The target is ureidoglycolate lyase from Azorhizobium.

Target sequence: MSATITMKAEPLTAERFAAYGEVLTHAGDGRRHYVERAFETTDPAARPTMWINRILHPAPAAPILIDQVERHPHSFQTLIPLHAARFFVAVTHSLPDGTPDFDNLRPFVTEPGQGVIYHPNVWHFGFTALDGPNEVVVMIGVTGREDDCIVSVADRRVEVEWDLAAAG

Starting binder: LSPSMRRKRRRQYRRALALIDRRAAEDPGDDRPVLVIFPVPAPDGNPADAEVGVVRYQRGRPPRMRQAPKPR

Here is the predicted structure of the unmutated complex.
Amino acid sequence: MSATITMKAEPLTAERFAAYGEVLTHAGDGRRHYVERAFETTDPAARPTMWINRILHPAPAAPILIDQVERHPHSFQTLIPLHAARFFVAVTHSLPDGTPDFDNLRPFVTEPGQGVIYHPNVWHFGFTALDGPNEVVVMIGVTGREDDCIVSVADRRVEVEWDLAAAG
Amino acid sequence: LSPSMRRKRRRQYRRALALIDRRAAEDPGDDRPVLVIFPVPAPDGNPADAEVGVVRYQRGRPPRMRQAPKPR
Repeated sequence: MSATITMKAEPLTAERFAAYGEVLTHAGDGRRHYVERAFETTDPAARPTMWINRILHPAPAAPILIDQVERHPHSFQTLIPLHAARFFVAVTHSLPDGTPDFDNLRPFVTEPGQGVIYHPNVWHFGFTALDGPNEVVVMIGVTGREDDCIVSVADRRVEVEWDLAAAG
Repeated sequence: LSPSMRRKRRRQYRRALALIDRRAAEDPGDDRPVLVIFPVPAPDGNPADAEVGVVRYQRGRPPRMRQAPKPR
């Protein structure tokens, strides 16, 4: 059975995302909201690296097709949009054989301007702009070894609906 | 592997290579290596017995089959 998996993205909240990472937003009522687990690595060879991804082409109208996911064993990974806009986030854990658990994929849409931190080894789809072109700050510890980024092809067709009404 | 399983393994490997080509086109400045994994159906159909194929990708070098990475 090569059944298509069809899902609908949920609003991103810290509670819903807690098993996979942190939501980067100001959730307090004072000036500072401290981010406790920023900049962590799990391998002493990992060195802080930062770059900015350019996103020229936001996602087309729904559904979004999840064709691949990736994970980073050696570091937490931070993604911060430079412009206020919604992003699509999809995450899952590994099965015992180390491949992604597509049956339990969790898809989300951010509030405008929210970023994320992924825990090490969390499978994730590309952080995808929904409201037009954007740029994304990426921060991650890099060892330079071939297993800094592990990619998996989706093993089934995975389609995710998301709310089109706010695309304007 | 049975002949049908070998065909399935080769098919999954080709999907991994196609993904490598897309990633290379999307980020022409990135020469860091990555590992691409792909599932290979178990000979007996049992999901617990499925194998994982691994291919190394790095720009400017031919793709190379590798052993599956272990969790750290």

Every structure and outcome here is computed by a model, not measured in an assay.

Does the binder mutant with L19Y, V34F, L35I and M65R retain less affinity than the starting design? Prediction: no, it holds more, and becomes the working design. Helix residue Y19 still lies against target Q68, V151 and V153. On the first strand, F34 covers target C149, I35 keeps its backbone hydrogen bonds to target C149 and V151, and loop residue R65 makes no lasting contact. Larger rings may bury more surface, but the pose also shifts, and no single replacement can be credited.

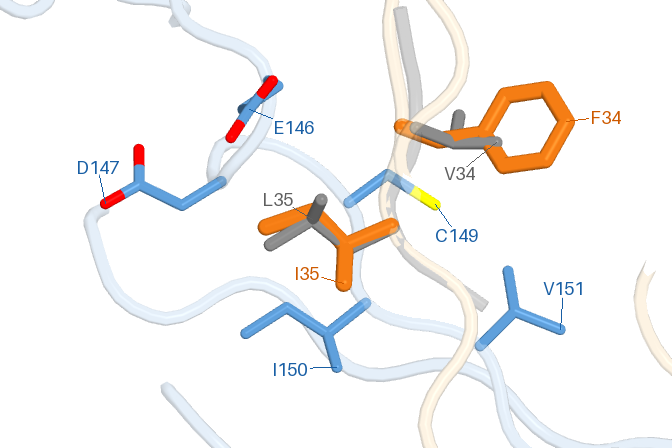
L35I and V34F near target E146, D147, C149 and V151, with old side chains gray, new ones orange and target residues blue. Only one of the repeated predictions is pictured each time, with dashes for its possible hydrogen bonds; the discussion ignores those that don't recur across predictions.

What's the likely effect of R32F? Prediction: a loss in binding. This loop arginine rests against target W51, whereas phenylalanine moves to target V142, D148 and C149. Arginine can stack favorably on tryptophan, and the new contacts apparently fail to compensate.

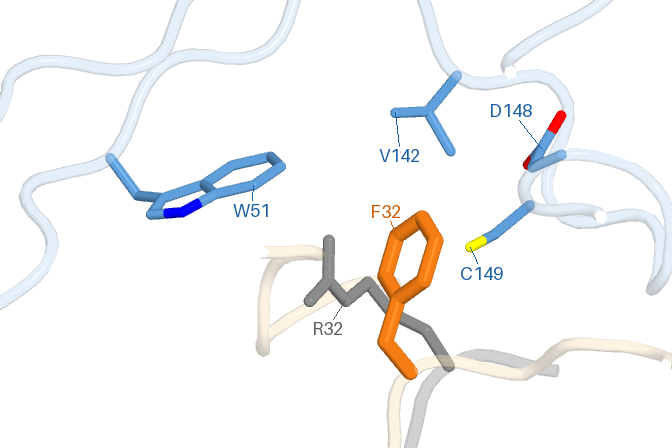
R32F with target W51, V142, D148 and C149.

P39T would impair recognition of the target: true? Prediction: not true; recognition stays about steady, and the working design keeps proline. Both side chains only graze target T99 and D155, which may be why this modest change to the strand matters little.

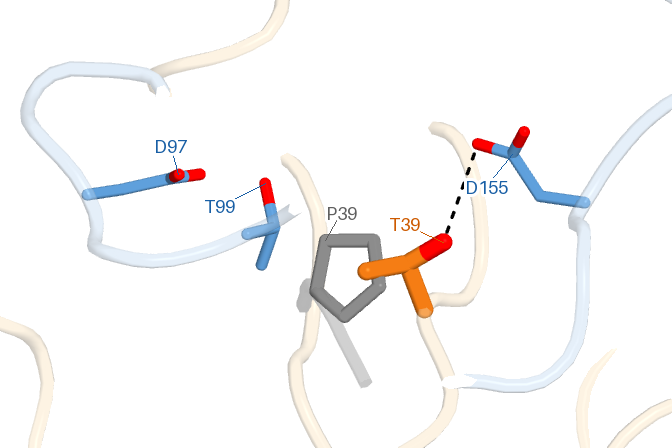
P39T with target D97, T99 and D155.

Does the R23E, F38S mutant retain less affinity than the working design? Prediction: yes, far less, and the model cannot place it reliably. Helix residue R23 forms a salt bridge with target E70, which glutamate would probably repel. Strand residue F38 only brushes target T99, but losing its ring could also unsettle the binder's fold.

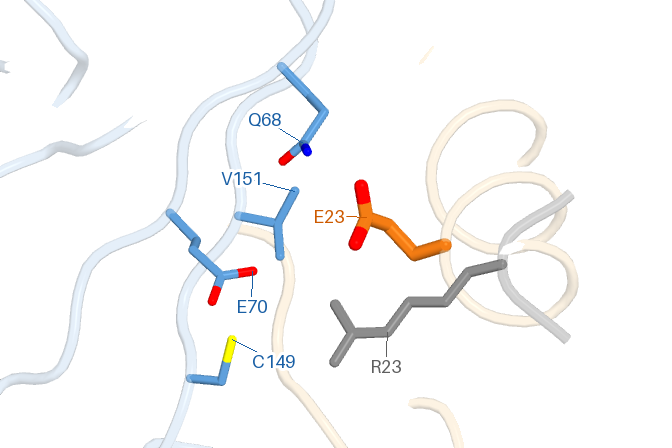
R23E, laid onto the earlier design's pose, near target Q68 and E70.

What's the likely effect of F34E? Prediction: a large loss in binding, with no dependable pose. Valine and phenylalanine both cover target C149 from this position, so the spot probably suits a nonpolar group and penalizes a buried charge.

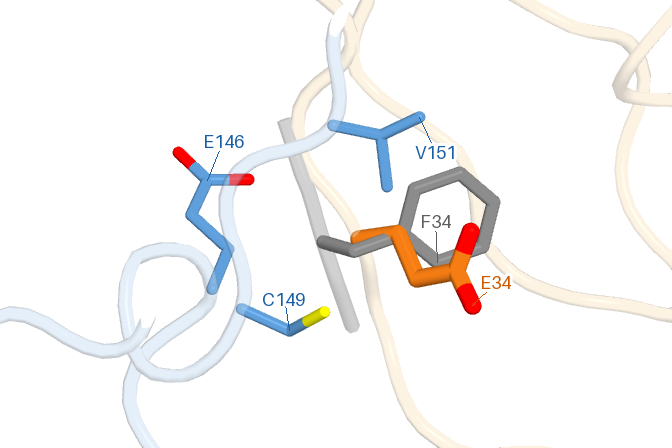
F34E with target E146, C149 and V151.

Would Y19K with R32N impair recognition? Prediction: yes, severely, leaving the binder's placement uncertain. Lysine puts a charge where tyrosine covers target Q68, V151 and V153, and asparagine may be too short to replace arginine against target W51. Either could be responsible.

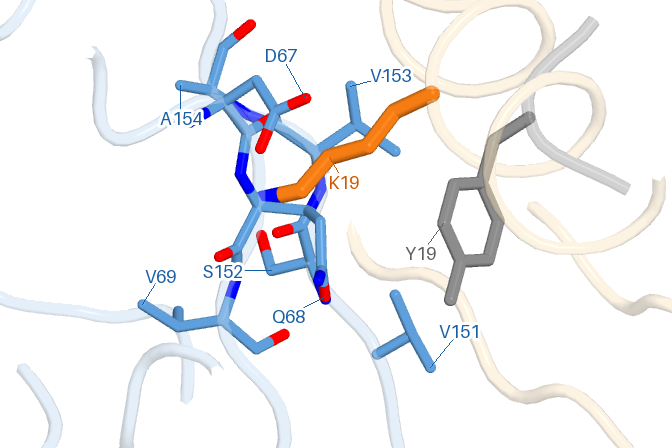
Y19K, laid onto the earlier design's pose, near target Q68, V151 and V153.

Does the R15L mutant retain less affinity than the working design? Prediction: no, it holds more, and is carried forward. On the helix, arginine touches target V153 and D155, while leucine keeps only V153, plausibly a better match for its nonpolar side chain. Binder Q12 now hydrogen-bonds to the backbone of target A154, and binder I37 extends the strand pairing to V153.

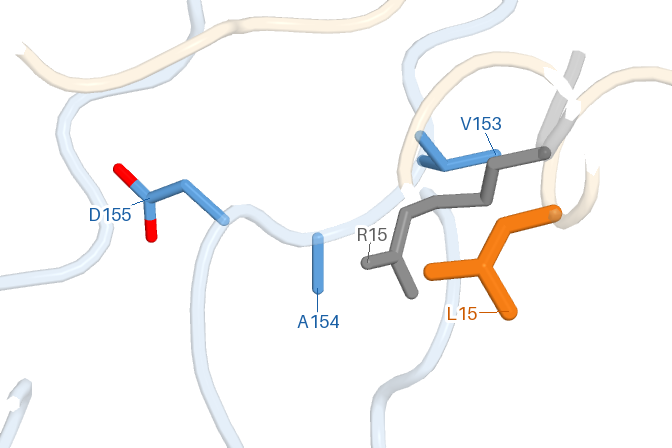
R15L with target V153, A154 and D155.

What's the likely effect of R23D with R56F? Prediction: a large loss in binding. D23 loses the salt bridge to target E70, while F56, on the second strand, still touches target E146 but cannot pair with its charge. Binder R64 bridges to E146 instead, so position 23 may be the costlier change.

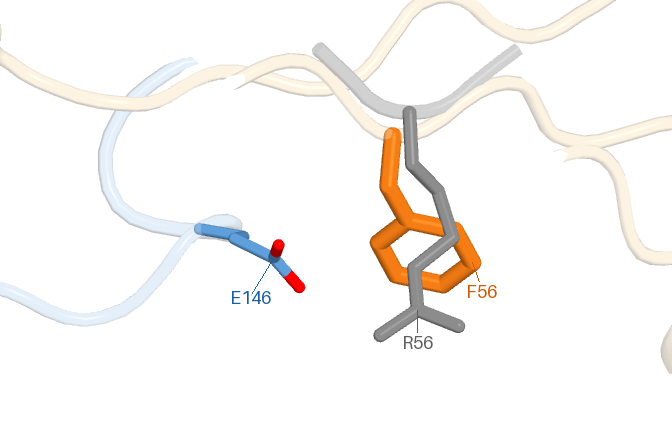
R56F with target E146.

A16E with P71K would impair recognition: true? Prediction: true, and badly, with no trustworthy pose. Helix residue A16 sits just within reach of target V153, where glutamate may be too large and polar. Loop residue P71 rests against target D97, which lysine might be expected to suit, but the effects cannot be separated.

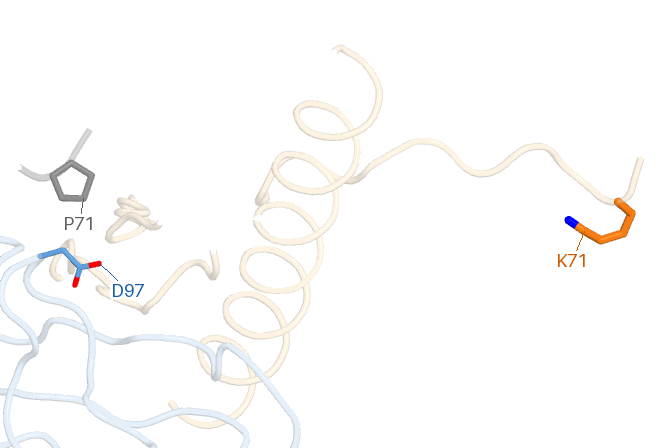
P71K, laid onto the earlier design's pose, with target D97.

Does the mutant with Y19F, R23K, V36L and F38E retain less affinity? Prediction: yes, far less, and its position is unresolved. The first three replacements look conservative, but they alter the contacts with target Q68, E70 and V151 all at once. F38E adds a charge close to target V153, so the blame remains open.

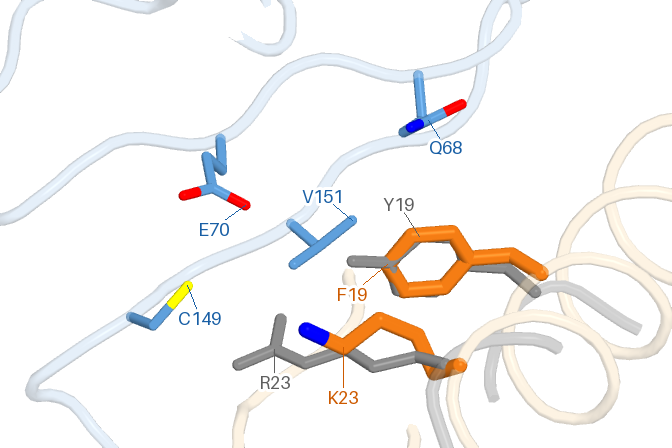
Y19F and R23K with target Q68, E70, C149 and V151.

What's the likely effect of F38Y? Prediction: a loss in binding. The ring trades a faint contact with target V153 for one with T99, which explains little. The cost may be indirect, since neighboring binder I37 loses target T99 and S152.

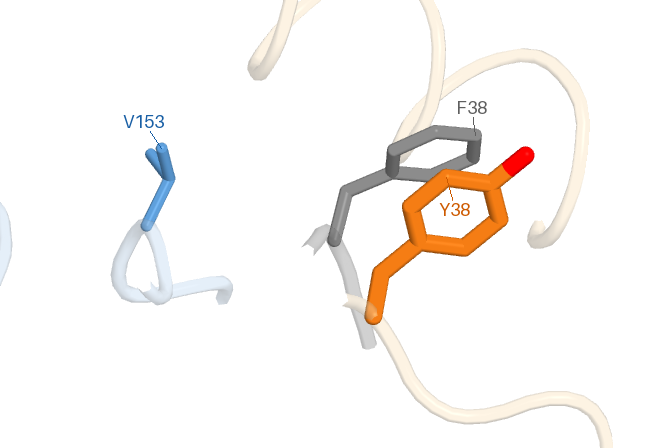
F38Y with target V153.

Would Q12N, Y19F, R22W and P33D together impair recognition? Prediction: yes, greatly, and no convincing complex emerges. N12 shortens the reach to target A154, F19 drops a hydroxyl near target Q68, and W22 cannot keep the salt bridge to target D67. D33 puts an acid where a loop proline meets target E146. Any of these may contribute.

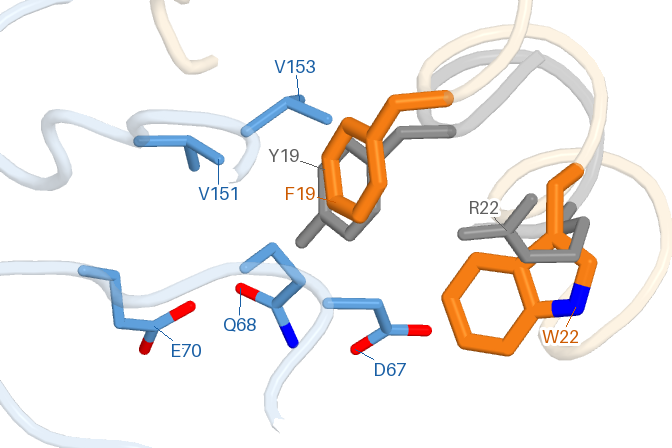
Y19F and R22W with target D67, Q68, V151 and V153.

Does the A50S, R56V mutant retain less affinity than the working design? Prediction: no, it holds more, and takes over as the working design. Loop position 50 has no stable target contact before or after. V56 still touches target E146, whose salt bridge passes to binder R66, and binder I35 gains target I150. Valine favors strands and may steady this one, though neither replacement is tested alone.

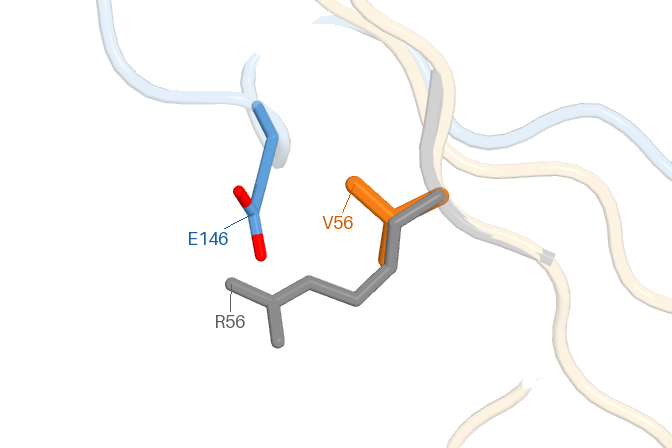
R56V with target E146.

What's the likely effect of L15F, R23Y, I37E and P71N together? Prediction: a loss in binding. F15 stays against target V153, but Y23 gives up target E70, and N71 loses a marginal contact with target P96 and D97. E37 keeps its backbone pairing while leaving target T99, W123 and S152 for I150. The lost salt bridge and nonpolar packing are both plausible causes.

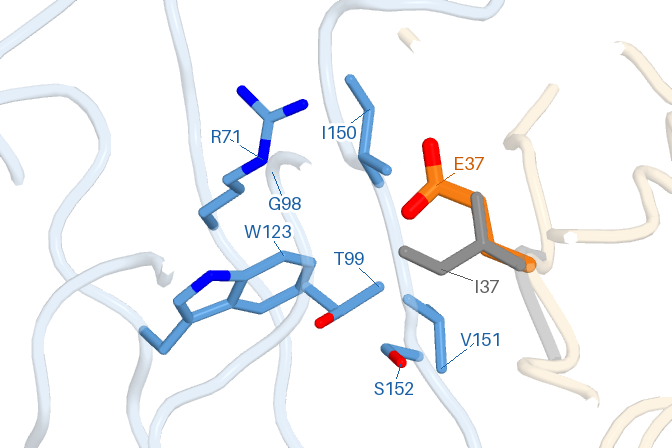
I37E with target T99, W123, I150 and S152.

F34Y with I35K would impair recognition: true? Prediction: true, recognition weakens. Y34 still covers target C149. K35 adds a backbone hydrogen bond to target E146 but loses D147 and I150, and the strand pairing with target V153 disappears. This suggests that packing matters more here than a positive charge near acids, though the added hydroxyl could also cost something.

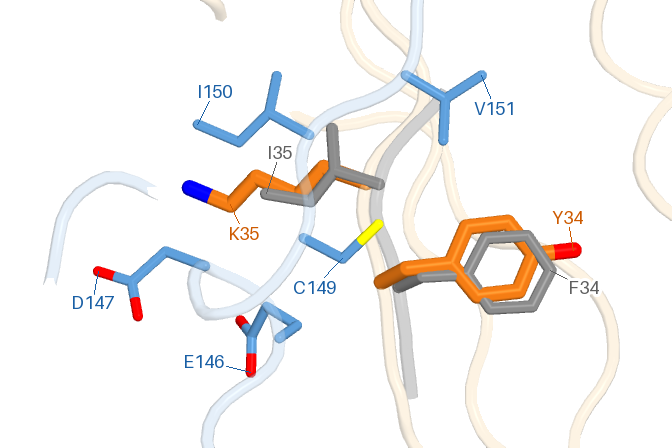
I35K and F34Y with target E146, D147, C149 and I150.

Does the mutant with Q12Y, L15M, F38W and V52I retain less affinity? Prediction: yes, it retains less. Y12 exchanges the hydrogen bond to target A154 for contact with D155, while M15 stays against target V153. W38 has no lasting contact, and I52, on the second strand, loosens its hold on target T99. The larger side chains may disturb the fit, as binder I37 again loses its pairing with V153.

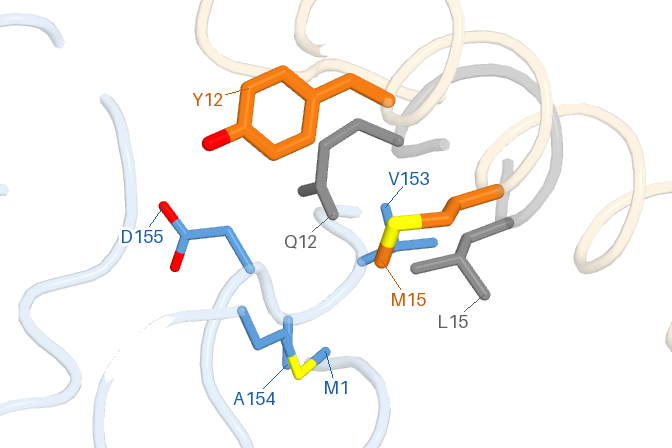
Q12Y and L15M with target M1, V153, A154 and D155.

What's the likely effect of Q12A, A16E, F38Y and R72F together? Prediction: a large loss in binding. A12 cannot hydrogen-bond to target A154, E16 and Y38 only skim the target, and terminal F72 stays clear of it. Binder L15, R32 and V36 lose target V153, W51 and V151, respectively. F38Y is already unfavorable alone, and the helix changes may add to that.

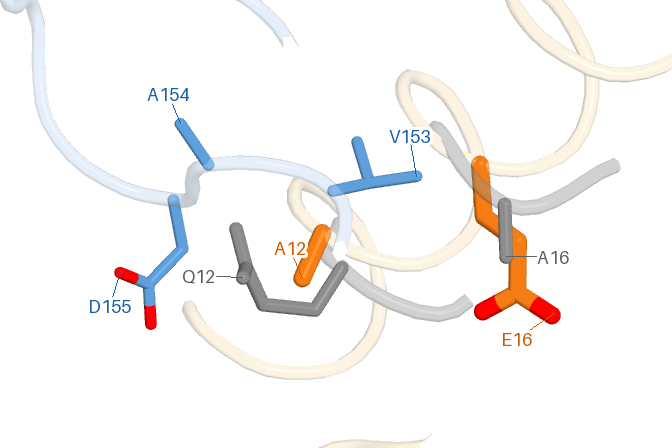
Q12A and A16E with target V153, A154 and D155.

Would I35H with P39R impair recognition? Prediction: yes, sharply. H35 keeps isoleucine's contacts and adds a backbone hydrogen bond to target E146. R39 gains a salt bridge to target D97 but leaves V153 and D155, while binder Q12 and I37 lose their hydrogen bonds to target A154 and V153. The new polar contacts apparently cannot make up for loosening that end of the interface.

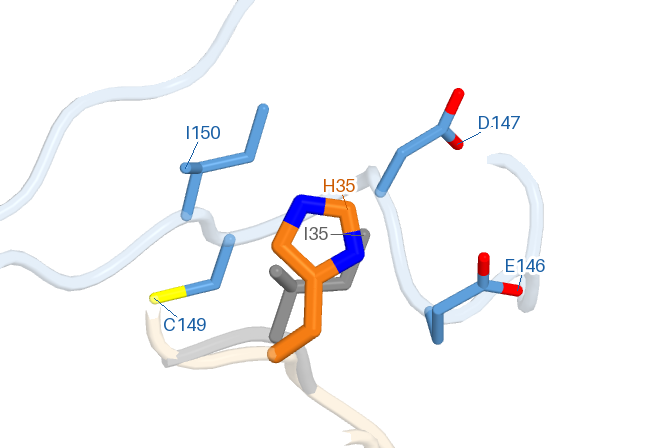
I35H with target E146, D147, C149 and I150.

Does the V36L mutant retain less affinity than the working design? Prediction: yes, far less. Leucine still meets target V151, but binder Q12, L15 and I35 lose target A154, V153 and I150, respectively. The longer side chain probably fits poorly in the middle of the paired strand, which could also help explain the earlier mutant containing V36L.

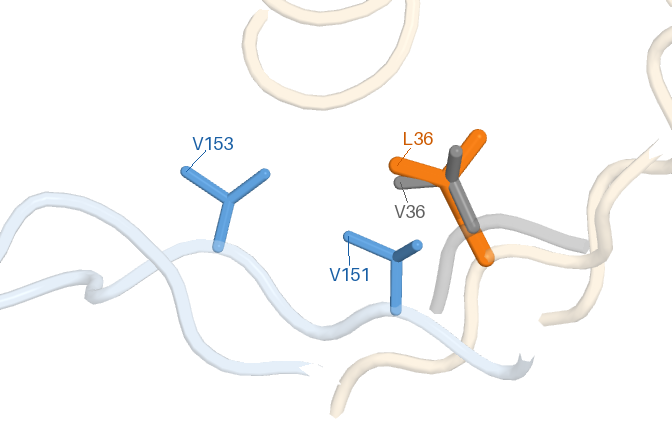
V36L with target V151 and V153.

The best design carries R15L, L19Y, V34F, L35I, A50S, R56V and M65R. It is predicted to bind far better than the starting design, with a confidently modelled interface.

Final binder: LSPSMRRKRRRQYRLALAYIDRRAAEDPGDDRPFIVIFPVPAPDGNPADSEVGVVVYQRGRPPRRRQAPKPR

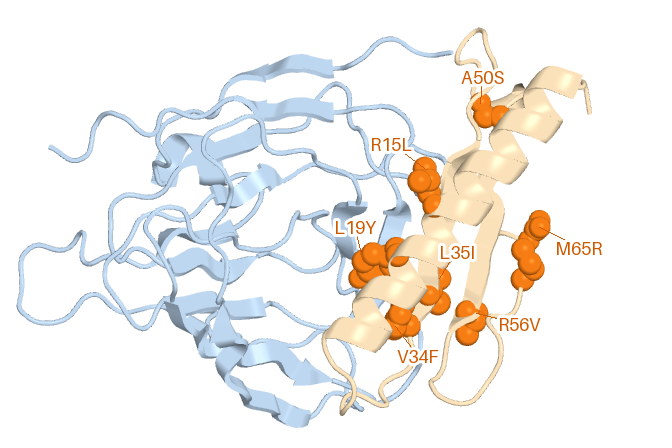
The final complex, with the target pale blue, the binder pale orange and side chains that differ from the start as orange spheres.

So what does this target want? The predictions favor a binder strand whose backbone, at positions 35 and 37, pairs with target C149, V151 and V153. Its side chains are best kept nonpolar and closely sized: phenylalanine at 34 and 38, valine at 36, and isoleucine at 35 and 37.

On the helix, they favor leucine at 15 against target V153, tyrosine at 19 over target Q68 and V151, and a small residue at 16. Polar partners surround this core: binder Q12 for the backbone of target A154, and binder R22, R23 and R66 for target D67, E70 and E146. Arginine also suits position 32, against target W51, while 56 needs no charge.

The clearest things to avoid are an acid at 34, phenylalanine at 32, leucine at 36 and tyrosine at 38. Acids at 16, 23 and 37 and positive charges at 19, 35 and 39 also look unfavorable, although they appear only alongside other replacements.